The target is a phasin from Sphingomonadales, or possibly one domain of it. Phasins are proteins that coat bacterial polyester storage granules.

Target sequence: MRTPYADWMKIGLDSWMLGIEASTVIGMRLTKLAAGGPGATAEAQRMVAEKMQAAWELQVAAATGRLGSTPEAQASKTLRHYRRKVRANAKRLG

The site is a long, largely hydrophobic surface formed by the target's helices, and the binder is a 71-residue minibinder that lays two helices along it.

Starting binder: SGNSEIKEALRLLKEDSQEIASVIEHNFKGFIKFLKEEAKDEEEKELIEEIEEAQKEFLRSFKSLINSAIN

Structure prediction before any mutation:
């Protein structure tokens, strides 16, 4: 079977998993920021640093041609990128 | 001040979460388009429509969570 069927089924699953994982992290971050104090300030500072690093990583990927050549490859790499970041934050926050 | 930093962090959380929502929505649509092109009968088309509705409901809930992050 030389169709992209398996690729799209994985993309569908990874998209659902990203949504579930991201919802969890958003909730954890909202709770931490709402509590206030030094912990909230530290979390805010980490979020700024994380955003700057992610922007730099995407610029490097674009400049080095690492975004993939097909729609399926691009979707898969993008999903893995966000899932890796979200899962790292879930471990740190959890 | 700490309040100013927290407000900026909430803005960034919204921006990052909206970016993730866009990625999810884009790929949900590609997945549905692929399934509709592969569907071979009415039963499969009805199942795909149910999956699409579940995706839309999930995205609605996800975006609602994002919007609550702004106050």
């Amino acid at each position: 079977m030389r169709t992209p069927y398996a690729d799209w089924m994985k993309i569908g699953l990874d998209s659902w998993m990203l949504g579930i994982e991201a919802s969890t992290v958003i909730g954890m971050r909202l709770t931490k920021l709402a509590a206030g104090g030094p912990g909230a300030t530290a979390e805010a500072q980490r979020m700024v640093a994380e955003k700057m690093q992610a922007a730099w990583e995407l610029q490097v990927a674009a400049a080095t041609g690492r975004l993939g050549s097909t729609p399926e490859a691009q979707a898969s790499k993008t999903l893995r990128h966000y899932r890796r970041k979200v899962r790292a934050n879930a471990k740190r926050l959890g | 001040s700490g309040n100013s930093e927290i407000k900026e962090a909430l803005r960034l959380l919204k921006e990052d979460s909206q970016e993730i929502a866009s990625v999810i929505e884009h790929n949900f649509k590609g997945f549905i388009k692929f399934l509709k092109e592969e569907a071979k009968d009415e039963e499969e088309k009805e199942l795909i429509e149910e999956i699409e509705e579940a995706q839309k409901e999930f995205l609605r809930s996800f975006k609602s969570l994002i919007n609550s992050a702004i106050n």

The site runs from target W8 and W16 past I26 and L30 to M47 and K51, with L79 and Y82 alongside. All structures and outcomes here are computed, and none is measured. Mutations always refer to the binder, and each variant is made from the running best, initially the starting design.

Q: Binder E19 hydrogen-bonds to and rests against target Y82, N27 touches target I11 and L79, and S68 has no lasting contact. Do E19R, N27I and S68I make this a weaker binder?

A: Yes, it is predicted to be weaker, so the starting design stays. R19 only grazes target Y82, without the hydrogen bond, and I27 lies against target A75 and L79. Binder L35 gains target M9, while V23 loses target T78. The poorer fit to Y82 may contribute, but the three effects cannot be separated.

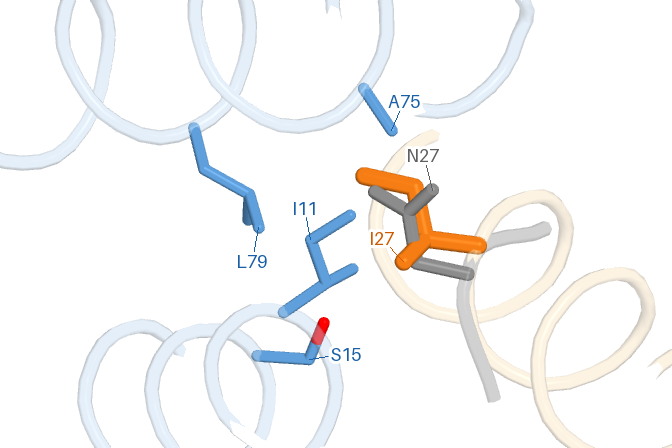
N27I beside target I11, S15, A75 and L79, with the old side chain gray, the new one orange and target residues blue. These views use one predicted model apiece and draw its polar contacts as dashes; the description keeps to bonds found in a majority of the models.

Q: On the binder's second helix, E50 makes no steady contact and L65 sits against target S23 and I26. Is E50A with L65F affinity-enhancing, affinity-reducing or affinity-neutral?

A: Affinity-enhancing, by prediction, and both mutations are carried forward. F65 keeps the same partners. Binder L13 and I70 now reach target I26 as S17 eases away, and I70 replaces binder A69 against target L30. Repacking around this nonpolar patch may help, although neither mutation can be credited alone.

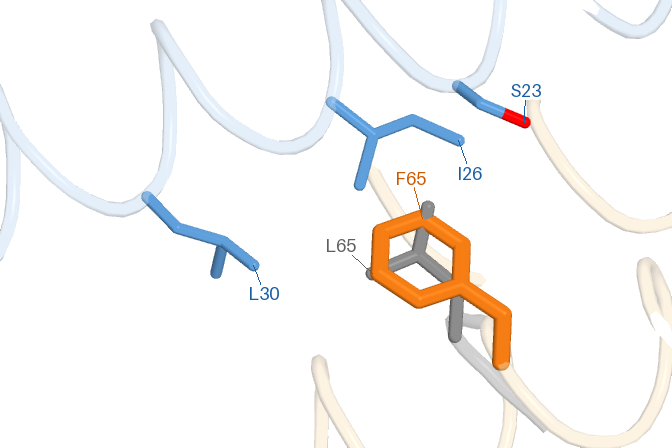
L65F with target S23, I26 and L30.

Q: Binder K40 is a loop residue without lasting contacts, F65 meets target S23 and I26, and I70 meets target I26 and L30. Would you tell me whether the K40E, F65L, I70L variant binds more tightly or more loosely than the running best?

A: Neither; it is expected to bind about as well, and is not adopted. L65 keeps target S23 and L70 keeps target L30, but both lose target I26. Those two contacts appear dispensable in this combination.

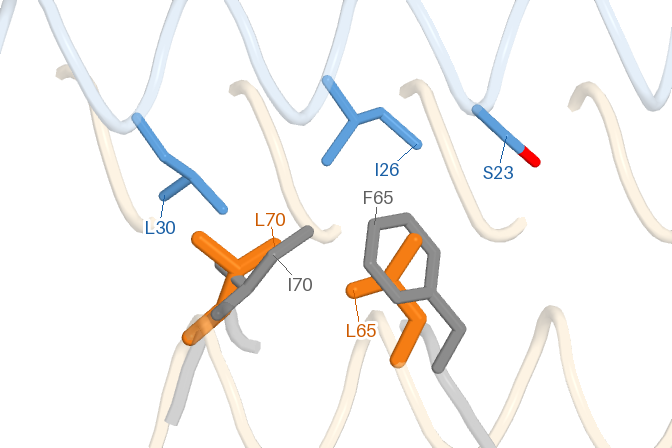
F65L and I70L near target S23, I26 and L30.

Q: L13, on the binder's first helix, nestles among target I26, R29, L30 and M47, while I70 touches target I26 and L30. May I ask whether the L13D, I70L variant binds less or more avidly?

A: Far less avidly, according to the prediction, and it is dropped. The binder cannot be placed reliably, so no new contacts can be described. A charge in leucine's greasy surroundings is the likelier cause, since I70L is tolerated in the previous variant.

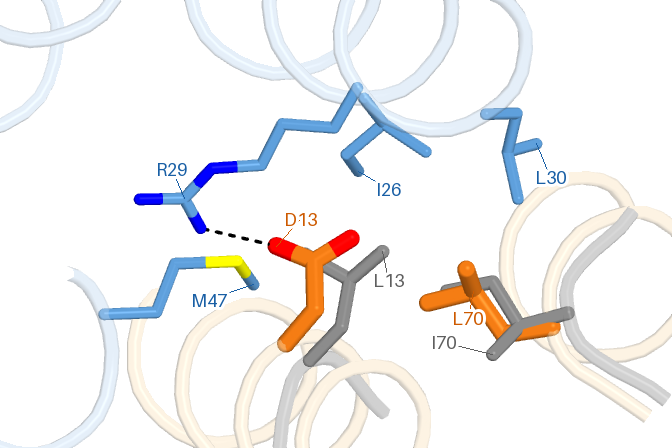
L13D and I70L with target I26, R29, L30 and M47.

Q: Binder S17 brushes target I26, N27 contacts target I11 and L79, and F58 covers target W16, G19 and I20. Do S17L, N27V and F58T weaken binding?

A: Yes, predicted binding is much weaker, and the running best stands. No dependable bound arrangement emerges. Threonine probably cannot cover the surface that the phenyl ring does, but the other two mutations may share the blame.

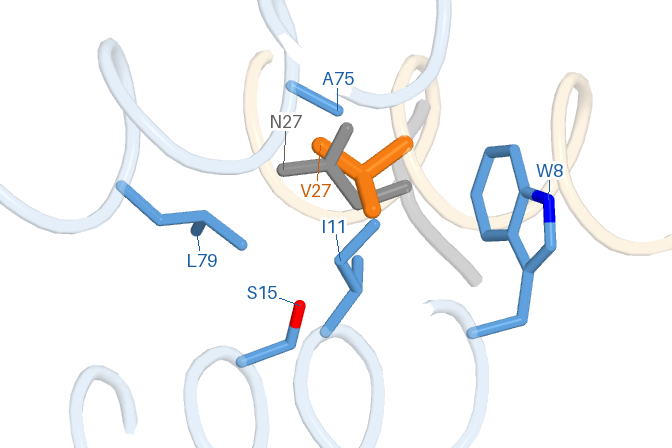
N27V with target W8, I11, S15, A75 and L79.

Q: How would you categorise L13D alone, which replaces the leucine lying against target I26, R29, L30 and M47: affinity-enhancing, affinity-reducing or neutral?

A: Strongly affinity-reducing in the computation, so L13 stays. The binder's placement is again uncertain, and this time one mutation is enough. Aspartate offers little nonpolar surface and is costly to strip of water, a penalty that nearby target R29 apparently cannot repay.

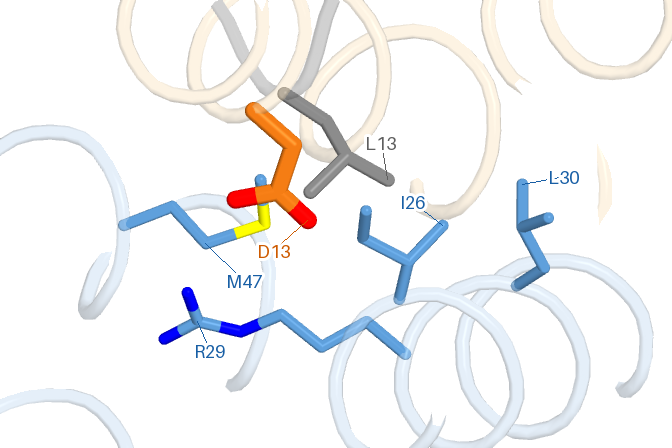
L13D, laid onto the earlier design's pose, with target I26, R29, L30 and M47.

Q: L13A shortens that same leucine, and F65L replaces the ring beside target S23 and I26. Does this variant bind more tightly or more loosely than the running best?

A: More loosely, the prediction says, and it is set aside. A13 retains only a faint contact with target M47. L65 still meets target S23 and I26, but binder I70 loses target I26 and L30. Alanine plausibly leaves a gap without the added cost of burying a charge, though F65L may also contribute.

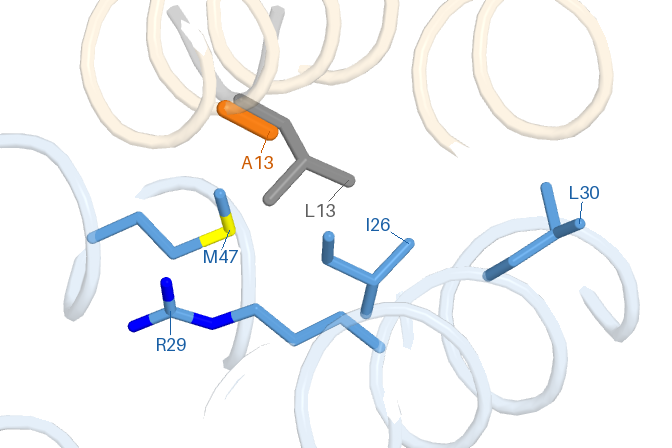
L13A among target I26, R29, L30 and M47.

Q: Binder D16 forms a salt bridge with target K51, S17 skims target I26, and E43 has no regular partner on the target. Does the D16L, S17N, E43K variant bind less or more avidly?

A: More avidly, as modelled, and it becomes the running best. L16 gives up the salt bridge and leans on target Y82, N17 settles against target I26, and K43 stays out of the interface. Binder V23 gains target L79, while L13 and F62 lose target I26 and I70 loses target L30. Covering the tyrosine ring may be worth more than the ion pair, but no mutation is isolated.

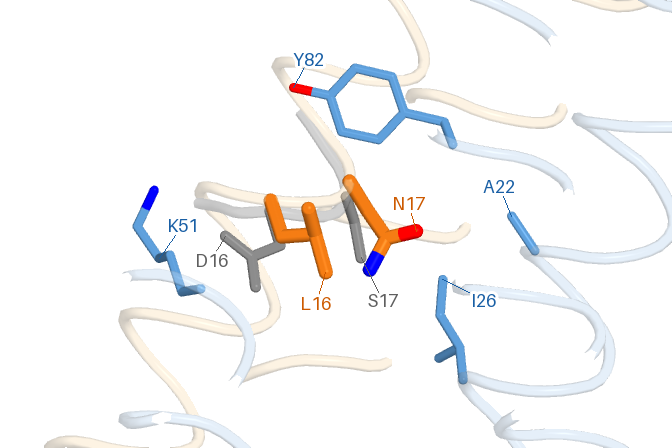
D16L and S17N with target A22, I26, K51 and Y82.

Q: Binder V23 fits against target T78, L79 and Y82, and F31 lies over target W8, M9 and G12. Do V23Y and F31I make a weaker binder?

A: Yes, a far weaker one by prediction, and neither is kept. Y23 retains its partners and adds a hydrogen bond to the backbone of target A75, but I31 reaches only target W8. Binder L16 and E19 both lose target Y82. The tyrosine may crowd its neighbours, while isoleucine may leave the space over target G12 unfilled.

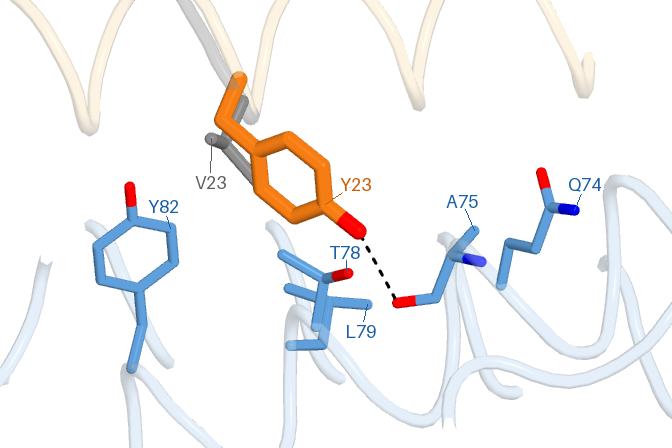
V23Y with target Q74, A75, T78, L79 and Y82.

Q: H26, on the binder's first helix, has no persistent contact with the target. Is H26S affinity-enhancing, affinity-reducing or affinity-neutral?

A: It is computed to be affinity-enhancing, and joins the running best. S26 only just reaches target A75, but its binder neighbour N27 gains a hydrogen bond to the backbone of target S76. The smaller side chain may let this part of the helix seat better, which would make the benefit indirect.

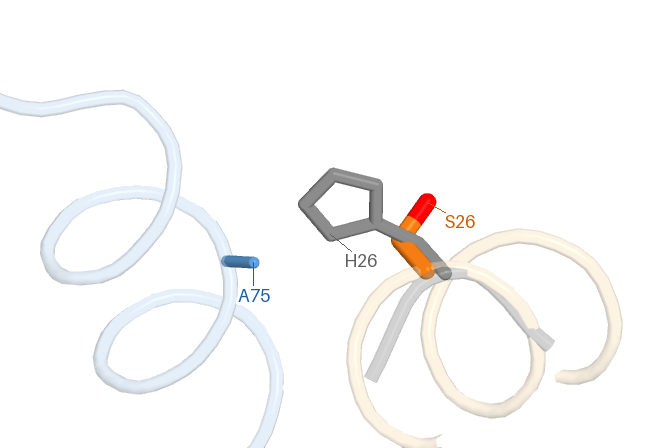
H26S beside target A75.

Q: Binder I24 rests on target S15 and L18, G30 grazes target W8, and A69 grazes target L30. Could you say whether the I24F, G30Y, A69W variant binds more tightly or more loosely?

A: Much more loosely, in the prediction, and it is discarded. There is no trustworthy complex to inspect. All three mutations put larger, aromatic side chains close to the target, so crowding is a reasonable guess.

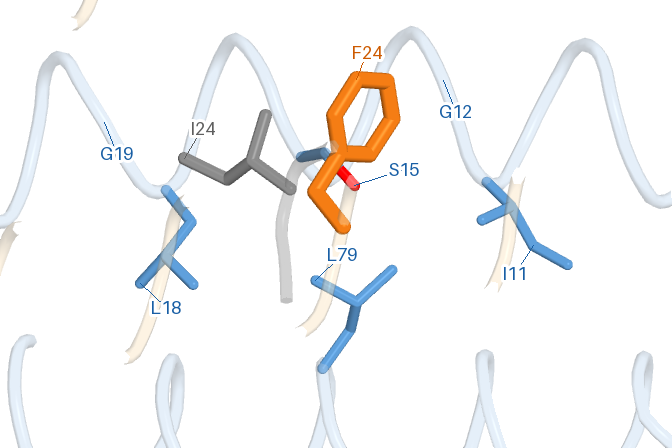
I24F with target I11, G12, S15, L18, G19 and L79.

Q: I24R changes only the isoleucine against target S15 and L18. Does this variant bind less or more avidly than the running best?

A: It is expected to bind far less avidly, so I24 remains. R24 hydrogen-bonds to the backbone of target S15 and touches target S15 and G19, leaving L18. Binder N27 trades its bonds to the backbone of target A75 and S76 for one to S15, and E19 loses target Y82. The new bonds seem not to compensate for a long, charged side chain where a compact nonpolar one fits.

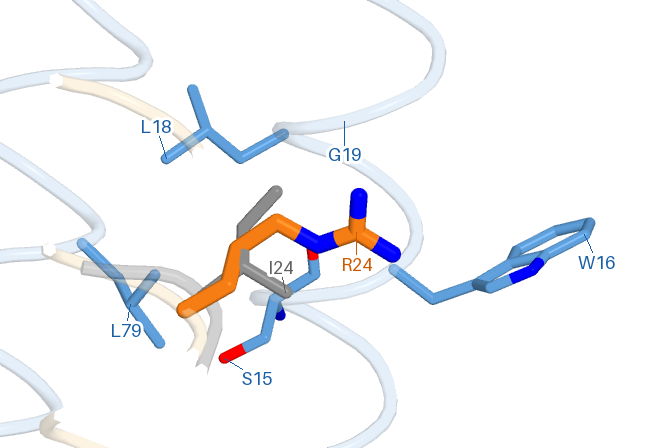
I24R with target S15, W16, L18, G19 and L79.

Q: Binder I6 lightly contacts target L33, A40 and A44, E15 forms a salt bridge with target K51, and F34 lies against target Y5 and W8. Do I6L, E15D and F34R weaken the binder?

A: Yes, modelled binding falls sharply, and the running best is unchanged. L6 meets target L33, which binder L10 loses, and the shorter D15 hardly reaches target K51. R34 keeps both aromatic partners, while binder L16 and I20 lose target Y82. The broken salt bridge and the loss of the phenyl ring are both plausible causes.

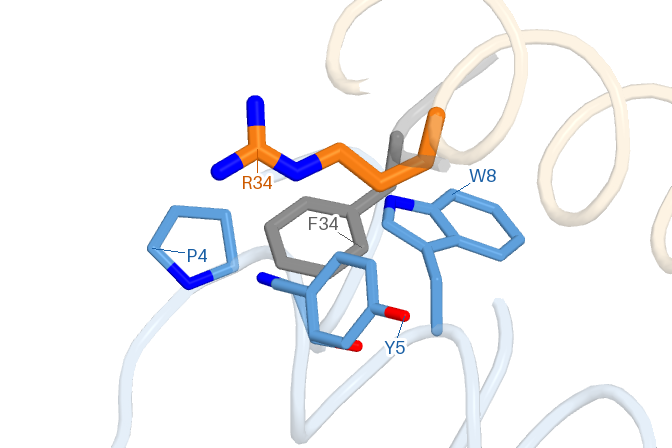
F34R beside target P4, Y5 and W8.

Q: Binder F31 spans target W8, M9 and G12, Q55 touches target W16, and I66 brushes target I26. Taken together, do F31V, Q55S and I66N enhance affinity, reduce it or leave it alone?

A: They greatly reduce predicted affinity and are not retained. V31 holds only target W8, S55 has no steady contact, and N66 skims target S23 and I26. As with F31I, target M9 and G12 lose their contact with this position. That suggests the ring matters, although both variants carry other mutations.

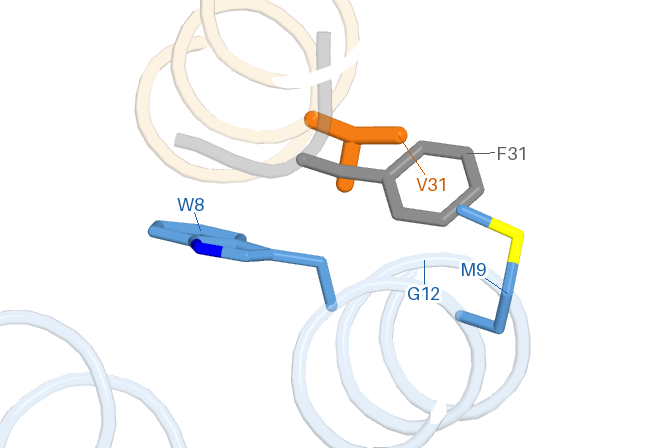
F31V with target W8, M9 and G12.

Q: Binder Q55 lies against target W16. Would you tell me whether the Q55M variant binds more tightly or more loosely?

A: Neither; computed binding is about the same, and Q55 stays. M55 also rests on target W16, while binder A54 loses that contact. Glutamine and methionine are similar in length, so reach may matter more here than polarity.

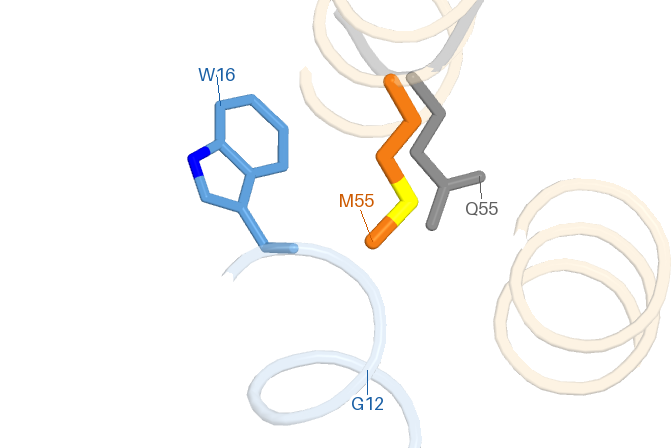
Q55M near target G12 and W16.

Q: Binder E19 leans on target Y82, and F58 on target W16, G19 and I20. Does the E19M, F58M variant bind less or more avidly?

A: Much less avidly, by prediction, and it is dropped. M19 keeps target Y82, but M58 loses target I20. The hydrogen bonds from binder E5 to target Q45 and from binder N27 to target S76 also disappear. A flexible chain may substitute poorly for the flat ring, consistent with the F58T variant, though E19M could contribute.

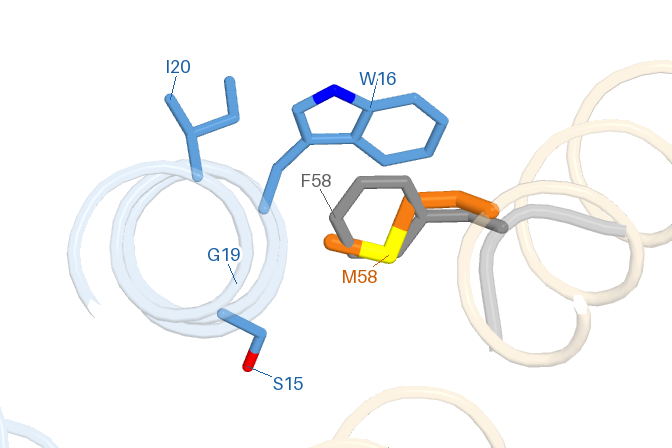
F58M with target S15, W16, G19 and I20.

Q: Binder I6 sits at the fringe of target L33, A40 and A44, and L10 contacts target L33. Is I6D with L10I affinity-enhancing, affinity-reducing or affinity-neutral?

A: It is predicted to be strongly affinity-reducing, and neither mutation is kept. D6 scarcely meets target A44, and I10 still contacts target L33. The hydrogen bonds to target Q45 and S76 are again lost. A charge beside a nonpolar patch may be costly, but the modest local changes do not fully explain so large a drop.

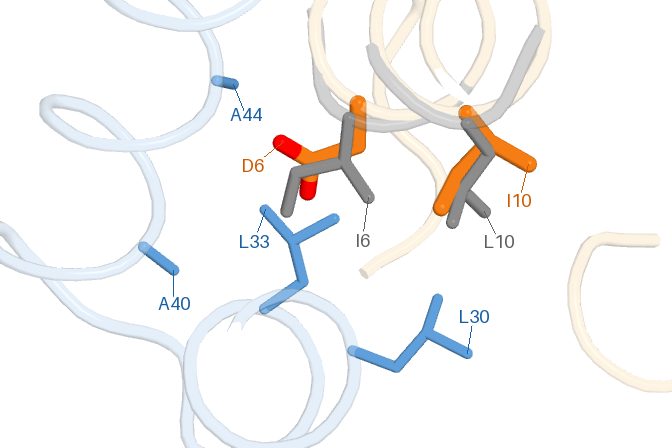
L10I and I6D with target L30, L33, A40 and A44.

The best design overall carries D16L, S17N, H26S, E43K, E50A and L65F. It is predicted to bind far better than the starting design, with a confidently modelled interface.

Final binder: SGNSEIKEALRLLKELNQEIASVIESNFKGFIKFLKEEAKDEKEKELIEAIEEAQKEFLRSFKSFINSAIN

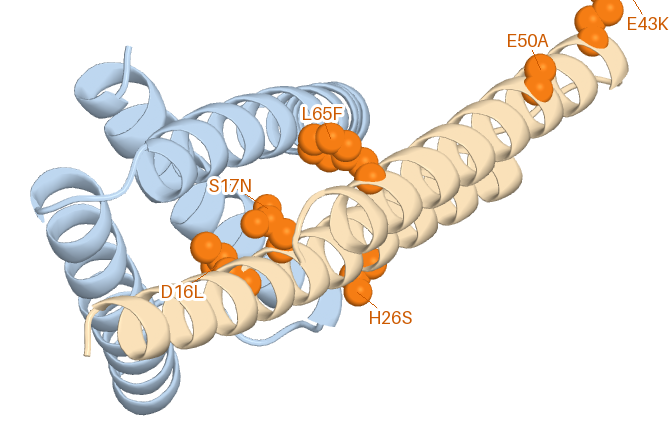
The whole final complex, with the target pale blue, the binder pale orange and side chains that differ from the start as orange spheres.

The predictions favor a long nonpolar face on the binder's first helix. The clearest evidence is for aliphatic side chains at L13, against target L30 and M47, and at I24, against target S15 and L18. Between them, binder L16, E19, I20 and V23 gather around target Y82. Phenylalanine appears preferred at binder positions 31, 34 and 58, beside target W8 and W16, although that evidence comes from combined mutations.

Among the binder's polar residues, the predictions favor a small serine at 26, next to an N27 that bonds to the target backbone. The best design also pairs E5 with target Q45 and E15 with target K51. Binder position 55 accepts glutamine or methionine, and 65 and 70 tolerate leucine in one combination. The changes to avoid are charge at binder 13 or 24 and, less certainly, charge at 6 or 34, smaller side chains at 13, 31 or 58, and added aromatic bulk at 23 or 24.